Designing a minibinder for an adenylate kinase family enzyme

How does a small helical protein grip a surface where greasy aromatic rings lie among charged side chains? Covering the rings releases water, but burying a charge without a partner is costly. That is the problem posed by our target, an adenylate kinase family enzyme from Micromonosporaceae. Every structure and binding verdict here is computed, and none has been checked by experiment.

Target sequence: MKRIAIVGNGGAGKTVLANRLGPLLGIPVTYLDALRYTDTWAVVPEEVYAARQREVVDRDRWIIDGNSLLSMPVRMAAADTVIIVDPPPLVCLWGILRRRWRYRGGRHPDGVHDRITVDFLWYVAHRFRRTHLPRVRACIAEHFRGDQVVHLTSHAQADRYLDQLTRRTGSPP

Starting binder, 67 residues: MEELVRLFRRRLESLDSEEEGRELIAQFMRFIEEAAEDGEISYEEAQRALERIRREYLEFERRRRRQ

A model of the two together, with the target as the first chain:
């Protein structure tokens, strides 16, 4: 496994996985954000962004972390492995909601800030699962011809996956 | 979009480090662009929101550095 595309919910620890996987395998990690935005956070023109990603996928070994659908066919066609990081959003949201209901007696949401944060997190996670992930799966079905698709649905599962890779690579315990 | 910018500003002002600030703006920029890709907002709305988020961040960083 030498060419790895990582996709997932932006708040789900996708980048943490990429940061651990790169050193484990000895493979450089490219974050799509670094190709997409300038030092002052201006958006790079689409043709420049596409050319930068093309240079990366033409290499023998790469890890690309990012969800961009526009450029996804290119990296899916070149990848030998796809990793989907998709922990359930309801577990985090449910814990926040349970605390809010129990501690406040169910009557009073003083936390306008808490409600906005919860609504934002729900929207992000729900949109990813309902809208973005099906399009990612369609792109995989159409363009991916590599060895494996790995679906990680928890941080614990991601940790176990990394532990398994450590044993296979013979890295020191 | 006004609500998103207000949320970003509030989150940004509650942070204690420049690294956390960089992570936060990346998160918001990705969210806006993904929403546009998914058709939840127009491309024009996305461009305006990205510029507002960028401006808020650069202004915040300027104030932080003056200390």
């Amino acid at each position: 496994m030498k060419r790895i595309a990582i996709v997932g919910n932006g708040g789900a620890g996708k980048t943490v996985l990429a940061n651990r996987l790169g050193p484990l395998l000895g493979i450089p990690v490219t974050y799509l954000d670094a190709l997409r935005y300038t030092d002052t956070w201006a958006v790079v023109p689409e043709e420049v962004y596409a050319a930068r990603q093309r240079e990366v996928v033409d290499r023998d070994r790469w890890i690309i972390d990012g969800n961009s659908l526009l450029s996804m066919p290119v990296r899916m066609a070149a990848a030998d492995t796809v990793i989907i990081v998709d922990p359930p959003p309801l577990v985090c949201l449910w814990g926040i909601l349970r605390r809010r209901w129990r501690y406040r007696g169910g009557r009073h949401p003083d936390g306008v800030h808490d409600r906005i944060t919860v609504d934002f997190l729900w929207y992000v996670a729900h949109r990813f699962r309902r809208t973005h992930l099906p399009r990612v799966r369609a792109c995989i079905a159409e363009h991916f011809r590599g060895d494996q698709v790995v679906h990680l649905t928890s941080h614990a599962q991601a940790d176990r996956y990394l532990d398994q890779l450590t044993r296979r690579t013979g890295s020191p315990p | 979009m006004e609500e998103l910018v207000r949320l970003f500003r509030r989150r940004l002002e509650s942070l204690d480090s420049e690294e956390e600030g960089r992570e936060l703006i990346a998160q918001f920029m990705r969210f806006i662009e993904e929403a546009a890709e998914d058709g939840e907002i127009s491309y024009e709305e996305a461009q305006r929101a990205l510029e507002r988020i960028r401006r808020e961040y650069l202004e915040f960083e300027r104030r932080r550095r003056r200390q």

The binder lays its second helix across the site, with the first and third contributing from the sides. Each round alters the parent, the best design so far, and only improvements carry forward. Swaps and numbered positions refer to the binder, while three-letter residue names belong to the target unless marked otherwise.

What do S14G and F31H do? The serine in helix 1 has no lasting partner, and the phenylalanine in helix 2 lies against Phe120, Tyr123, Val124 and Arg127.

Prediction: Modelled binding is stronger, and this becomes the parent. The glycine backbone hydrogen-bonds to Arg104, while histidine keeps the old neighbours except Arg127. A smaller, polar ring may suit this border between grease and charge, though either swap could be responsible.

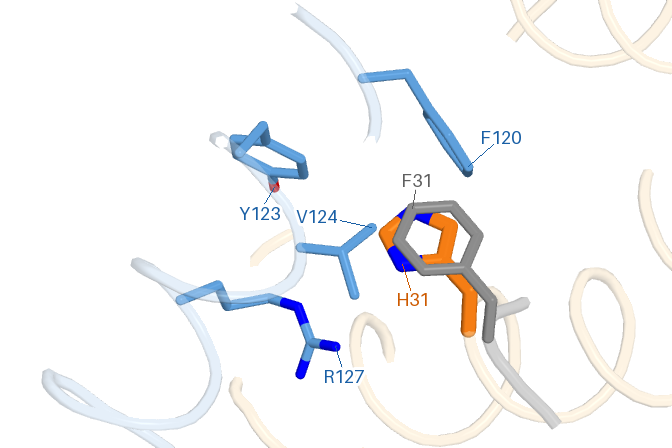
F31H beside Phe120, Tyr123, Val124 and Arg127, with the old side chain gray, the new one orange and target residues blue. Dashes in these pictures mark polar contacts in a single prediction; some don't hold up in repeat predictions, and the text doesn't count them.

How about E33D, Y43R and L50Q? The helix 2 glutamate pairs with Arg36 and hydrogen-bonds to Tyr37. In helix 3, the tyrosine has no regular contact and the leucine grazes Val43.

Prediction: Computed affinity increases, so all three stay. Aspartate preserves the polar bonds, arginine forms a salt bridge with Glu46, and glutamine settles against Val43. The added charge pair is a plausible contributor.

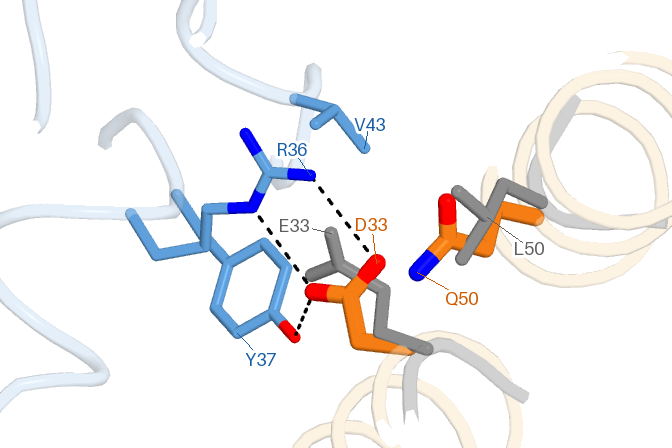
E33D and L50Q with Arg36, Tyr37 and Val43.

What follows from R10L, E37D and D38N? The helix 1 arginine bonds to His113. Late in helix 2, the glutamate hydrogen-bonds to Ser68 and the backbone of Leu69 and Leu70, while the aspartate pairs with Arg127 and Arg135.

Prediction: Expected binding hardly changes, and the parent stands. Leucine still touches His113, and the shorter acid holds Leu69 but releases Ser68 and Leu70. Asparagine loses the salt bridges, perhaps offset by a new one between binder Glu40 and Arg127.

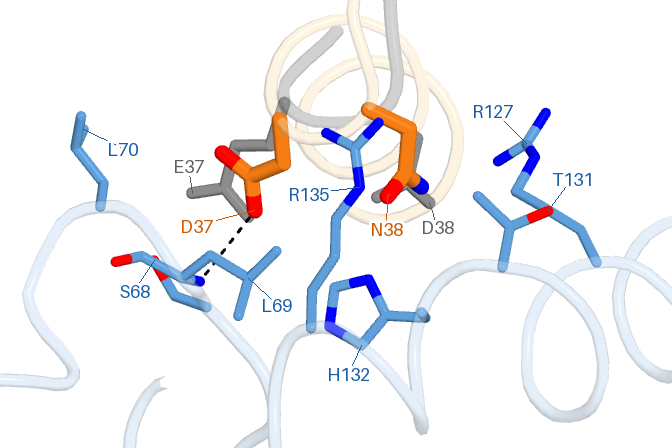
E37D and D38N with Ser68, Leu69, Leu70, Arg127 and Arg135.

Where do R10Q, I25F and R30K lead? Position 10 bonds to His113, and in helix 2 the isoleucine rests on Trp41 while position 30 pairs with the target's Asp33.

Prediction: The variant is far less likely to bind, by the model. No reliable bound arrangement emerges, so contacts cannot tell us which swap is responsible.

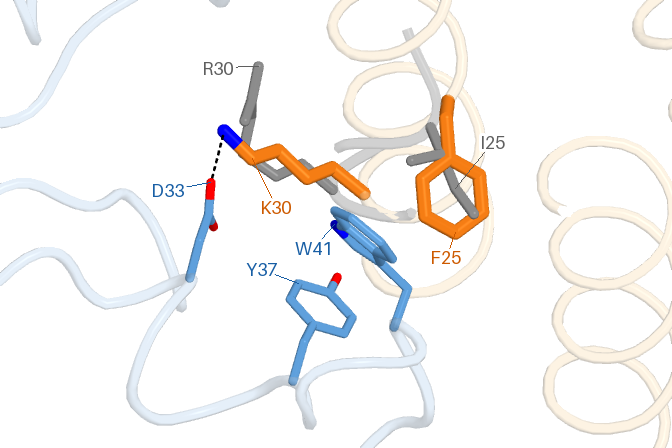
R30K and I25F with the target's Asp33, Tyr37 and Trp41.

What of Q27L, E34Y and Y57M? In helix 2, the glutamine brushes Leu121 and the glutamate bonds to Asn67 and Arg127. The helix 3 tyrosine leans on Trp41.

Prediction: Modelled affinity stays about level. Leucine reaches Phe120, the new tyrosine trades polar bonds for packing against Asn67, Phe128 and His132, and methionine only skims Trp41. Gains and losses may cancel.

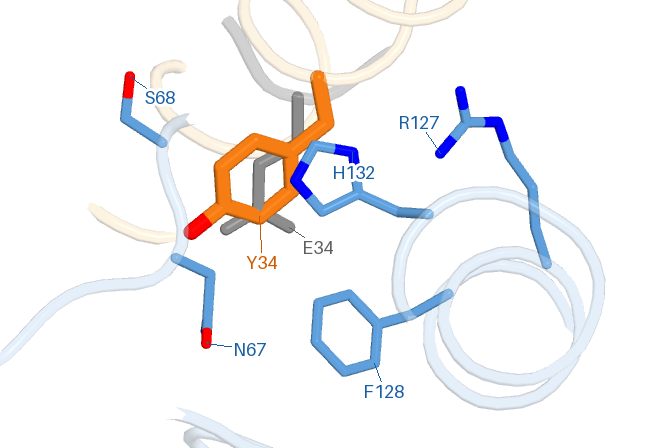
E34Y among Asn67, Arg127, Phe128 and His132.

What happens with A26W and G39T? The helix 2 alanine sits against Trp41, and the glycine in the following loop has no steady partner.

Prediction: This design is predicted to bind much more weakly. Tryptophan spreads over the target's Asp33, Ala34, Tyr37 and Trp41, but binder Arg30 stops packing against that aspartate, and threonine scarcely reaches Arg135. Crowding is one possible cause, and a strained loop is another.

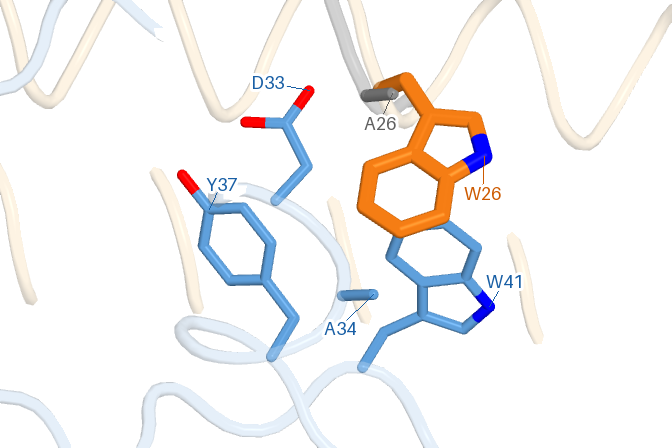
A26W with the target's Asp33, Ala34, Tyr37 and Trp41.

How do L7A, R11L and D38Y fare? In helix 1, the leucine touches Ile116 and Phe120, and the arginine lies near the similarly charged Arg100. The aspartate pairs with Arg127 and Arg135.

Prediction: Computed binding is much the same. Alanine gives up most of its packing, while leucine finds Thr117. Tyrosine lies along those paired arginines and keeps a hydrogen bond to His132, so packing may substitute for charge at position 38.

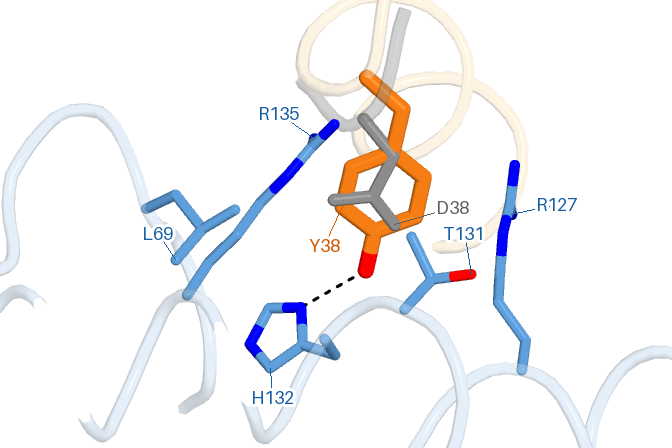
D38Y with Leu69, Arg127, Thr131, His132 and Arg135.

What does I25P do alone, where isoleucine rests on Trp41?

Prediction: Modelled affinity decreases. Proline still touches Trp41, so the cost probably lies in helix 2 itself, since proline cannot donate a backbone hydrogen bond.

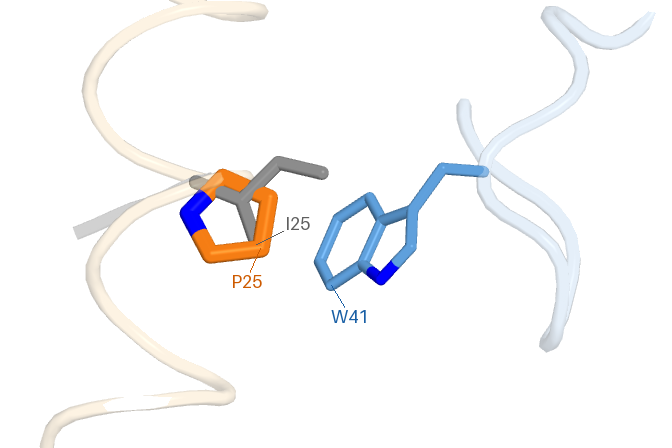
I25P beside Trp41.

And Q27F alone, where glutamine only brushes Leu121?

Prediction: The design is predicted to bind more tightly and becomes the parent. The ring nestles among Ile96, Phe120, Leu121 and Val124. It probably fills a hydrophobic hollow that the earlier leucine reached only in part.

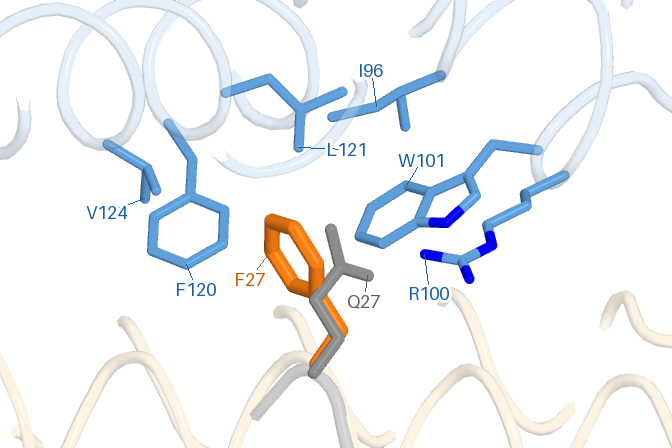
Q27F with Ile96, Phe120, Leu121 and Val124.

What comes of G14L, given that this glycine now just grazes Tyr103?

Prediction: Expected affinity is essentially unchanged. Leucine finds no lasting partner, suggesting that position 14 matters little in this parent.

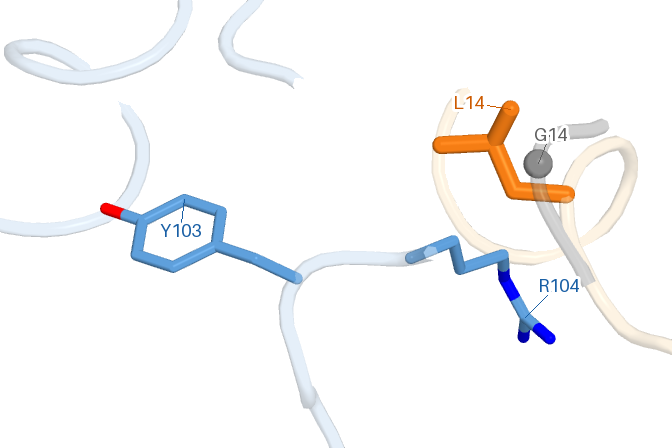
G14L with Tyr103 and Arg104.

What about A35L in helix 2 and Q47L in helix 3? The alanine skims Arg127, and the glutamine has no regular contact.

Prediction: The model finds binding about equally likely. The leucines meet Arg127 and Val43 respectively, but binder Phe27 loses Ile96 and binder Glu34 loses its bond to Asn67, which may cancel any benefit.

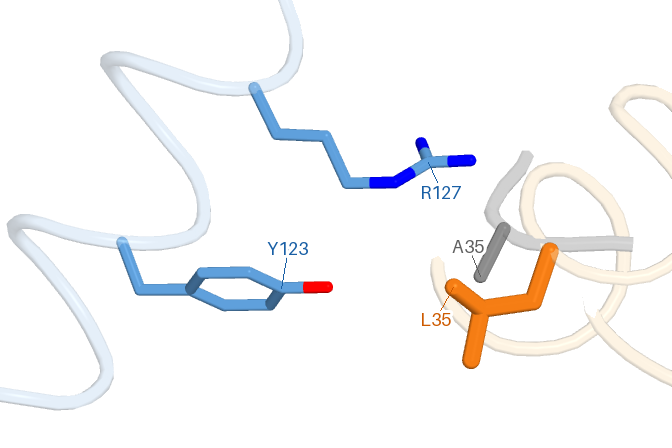
A35L with Tyr123 and Arg127.

How do E37Y and E40K turn out? The first glutamate hydrogen-bonds to the loop from Ser68 to Leu70. The second, in the binder's own loop, bonds to Tyr123 and lies against Arg127.

Prediction: Binding becomes much less likely, by the model, and no trustworthy placement is found. Removing acids and adding a positive charge near the target's arginines is a reasonable suspect.

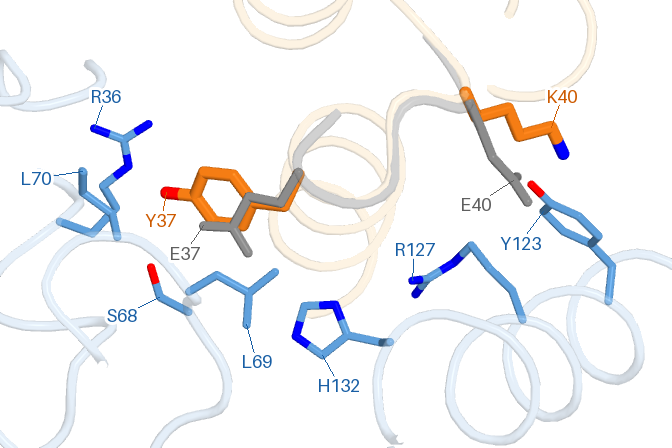
E37Y and E40K laid onto the parent's pose, with Ser68, Leu69, Leu70, Tyr123 and Arg127.

What should we expect from R11W, D16W and E37N? The arginine now bonds to Thr117, the loop aspartate grazes Arg104, and the glutamate holds the Ser68 loop.

Prediction: Computed affinity decreases sharply. Tryptophan at position 11 meets Leu93, Thr117, Phe120 and Leu121, and the other meets Tyr103. Asparagine merely touches Leu70, so the lost hydrogen bonds may outweigh the added packing.

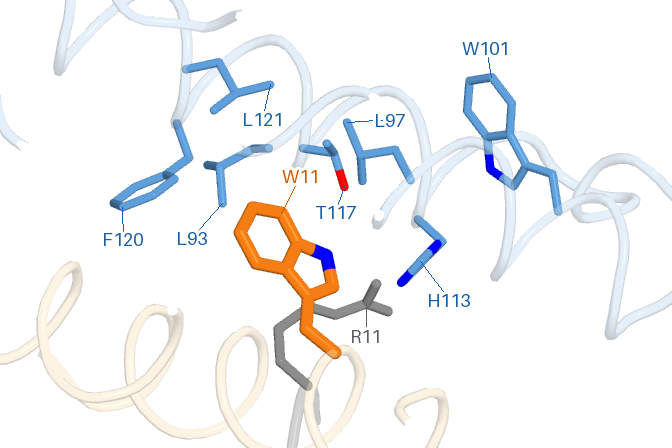
R11W with Leu93, Thr117, Phe120 and Leu121.

What do E23M and Y57Q bring? The helix 2 glutamate has no steady partner, and the tyrosine leans on Trp41.

Prediction: Modelled binding is far weaker. Neither new residue holds the target, and binder Glu37 loses its bond to Leu70. Since methionine was tolerated earlier, position 57 may need some hydrophobic character, although E23M could share the blame.

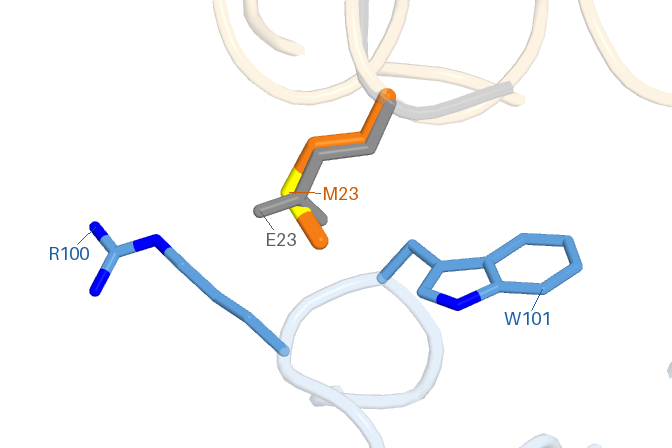
E23M with Arg100 and Trp101.

What is the effect of E40D, where glutamate bonds to Tyr123 and lies against Arg127?

Prediction: Expected binding is weaker. Aspartate keeps the charge and the hydrogen bond but no longer rests on Arg127, which suggests that reach matters here.

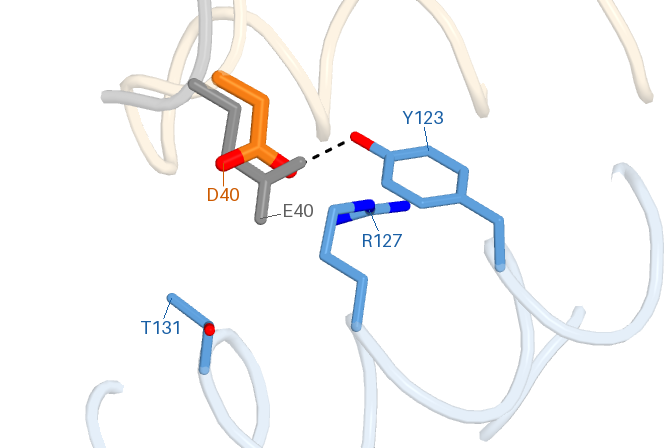
E40D with Tyr123, Arg127 and Thr131.

How does the parent respond to F28N, E37Q and D38K, all in helix 2? The phenylalanine touches Phe120, the glutamate holds the Ser68 loop, and the aspartate pairs with Arg127.

Prediction: There is a large decrease in computed affinity. The binder shifts, asparagine hardly reaches Phe120, and glutamine keeps the bonds to Leu69 and Leu70 but loses Ser68. Lysine lands near Arg127, so repulsion probably compounds the lost packing.

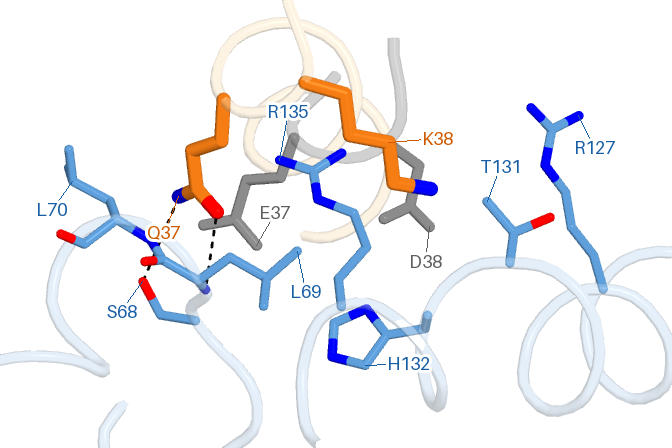
E37Q and D38K with Ser68, Leu69, Leu70, Arg127 and Arg135.

What results from L7F and D33S? The leucine touches Phe120, and the binder's aspartate bonds to Arg36 and Tyr37.

Prediction: The variant is expected to bind far more weakly. Phenylalanine adds contact with Ile116 and Thr117, while serine keeps Tyr37 but loses the Arg36 salt bridge. That loss may be the cause, though the larger ring could also fit poorly.

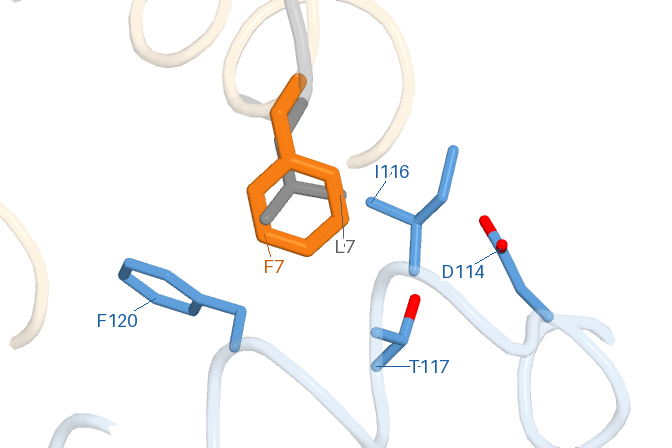
L7F with Asp114, Ile116, Thr117 and Phe120.

The best design carries S14G, Q27F, F31H, E33D, Y43R and L50Q, and its predicted binding is far stronger than that of the starting binder.

Final sequence: MEELVRLFRRRLEGLDSEEEGRELIAFFMRHIDEAAEDGEISREEAQRAQERIRREYLEFERRRRRQ

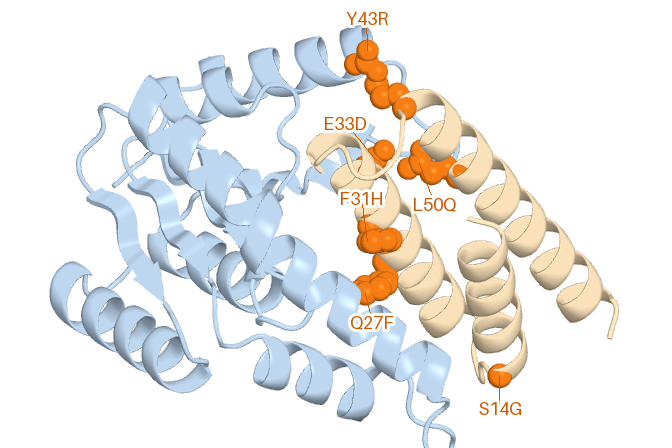
The final complex, with the target pale blue, the binder pale orange and side chains that differ from the start as orange spheres.

So what does this target want? The predictions favor hydrophobic cover around Phe120 and Trp41. Phenylalanine at position 27 is the clearest gain, joining positions 4, 7, 28 and 31 on Phe120. Positions 25, 26, 29, 54 and 57 surround Trp41, with a small residue apparently preferred at 26 and a largely nonpolar one at 57.

For the polar surface, the predictions favor an acid at 33 facing Arg36, an acid at 37 for the Ser68 loop, glutamate's full length at 40, and possibly arginine at 43 facing Glu46. Of these, only position 40 is tested alone. They argue against proline within helix 2, positive charge near Arg127, and bulky additions made at the expense of the acids at 33 and 37.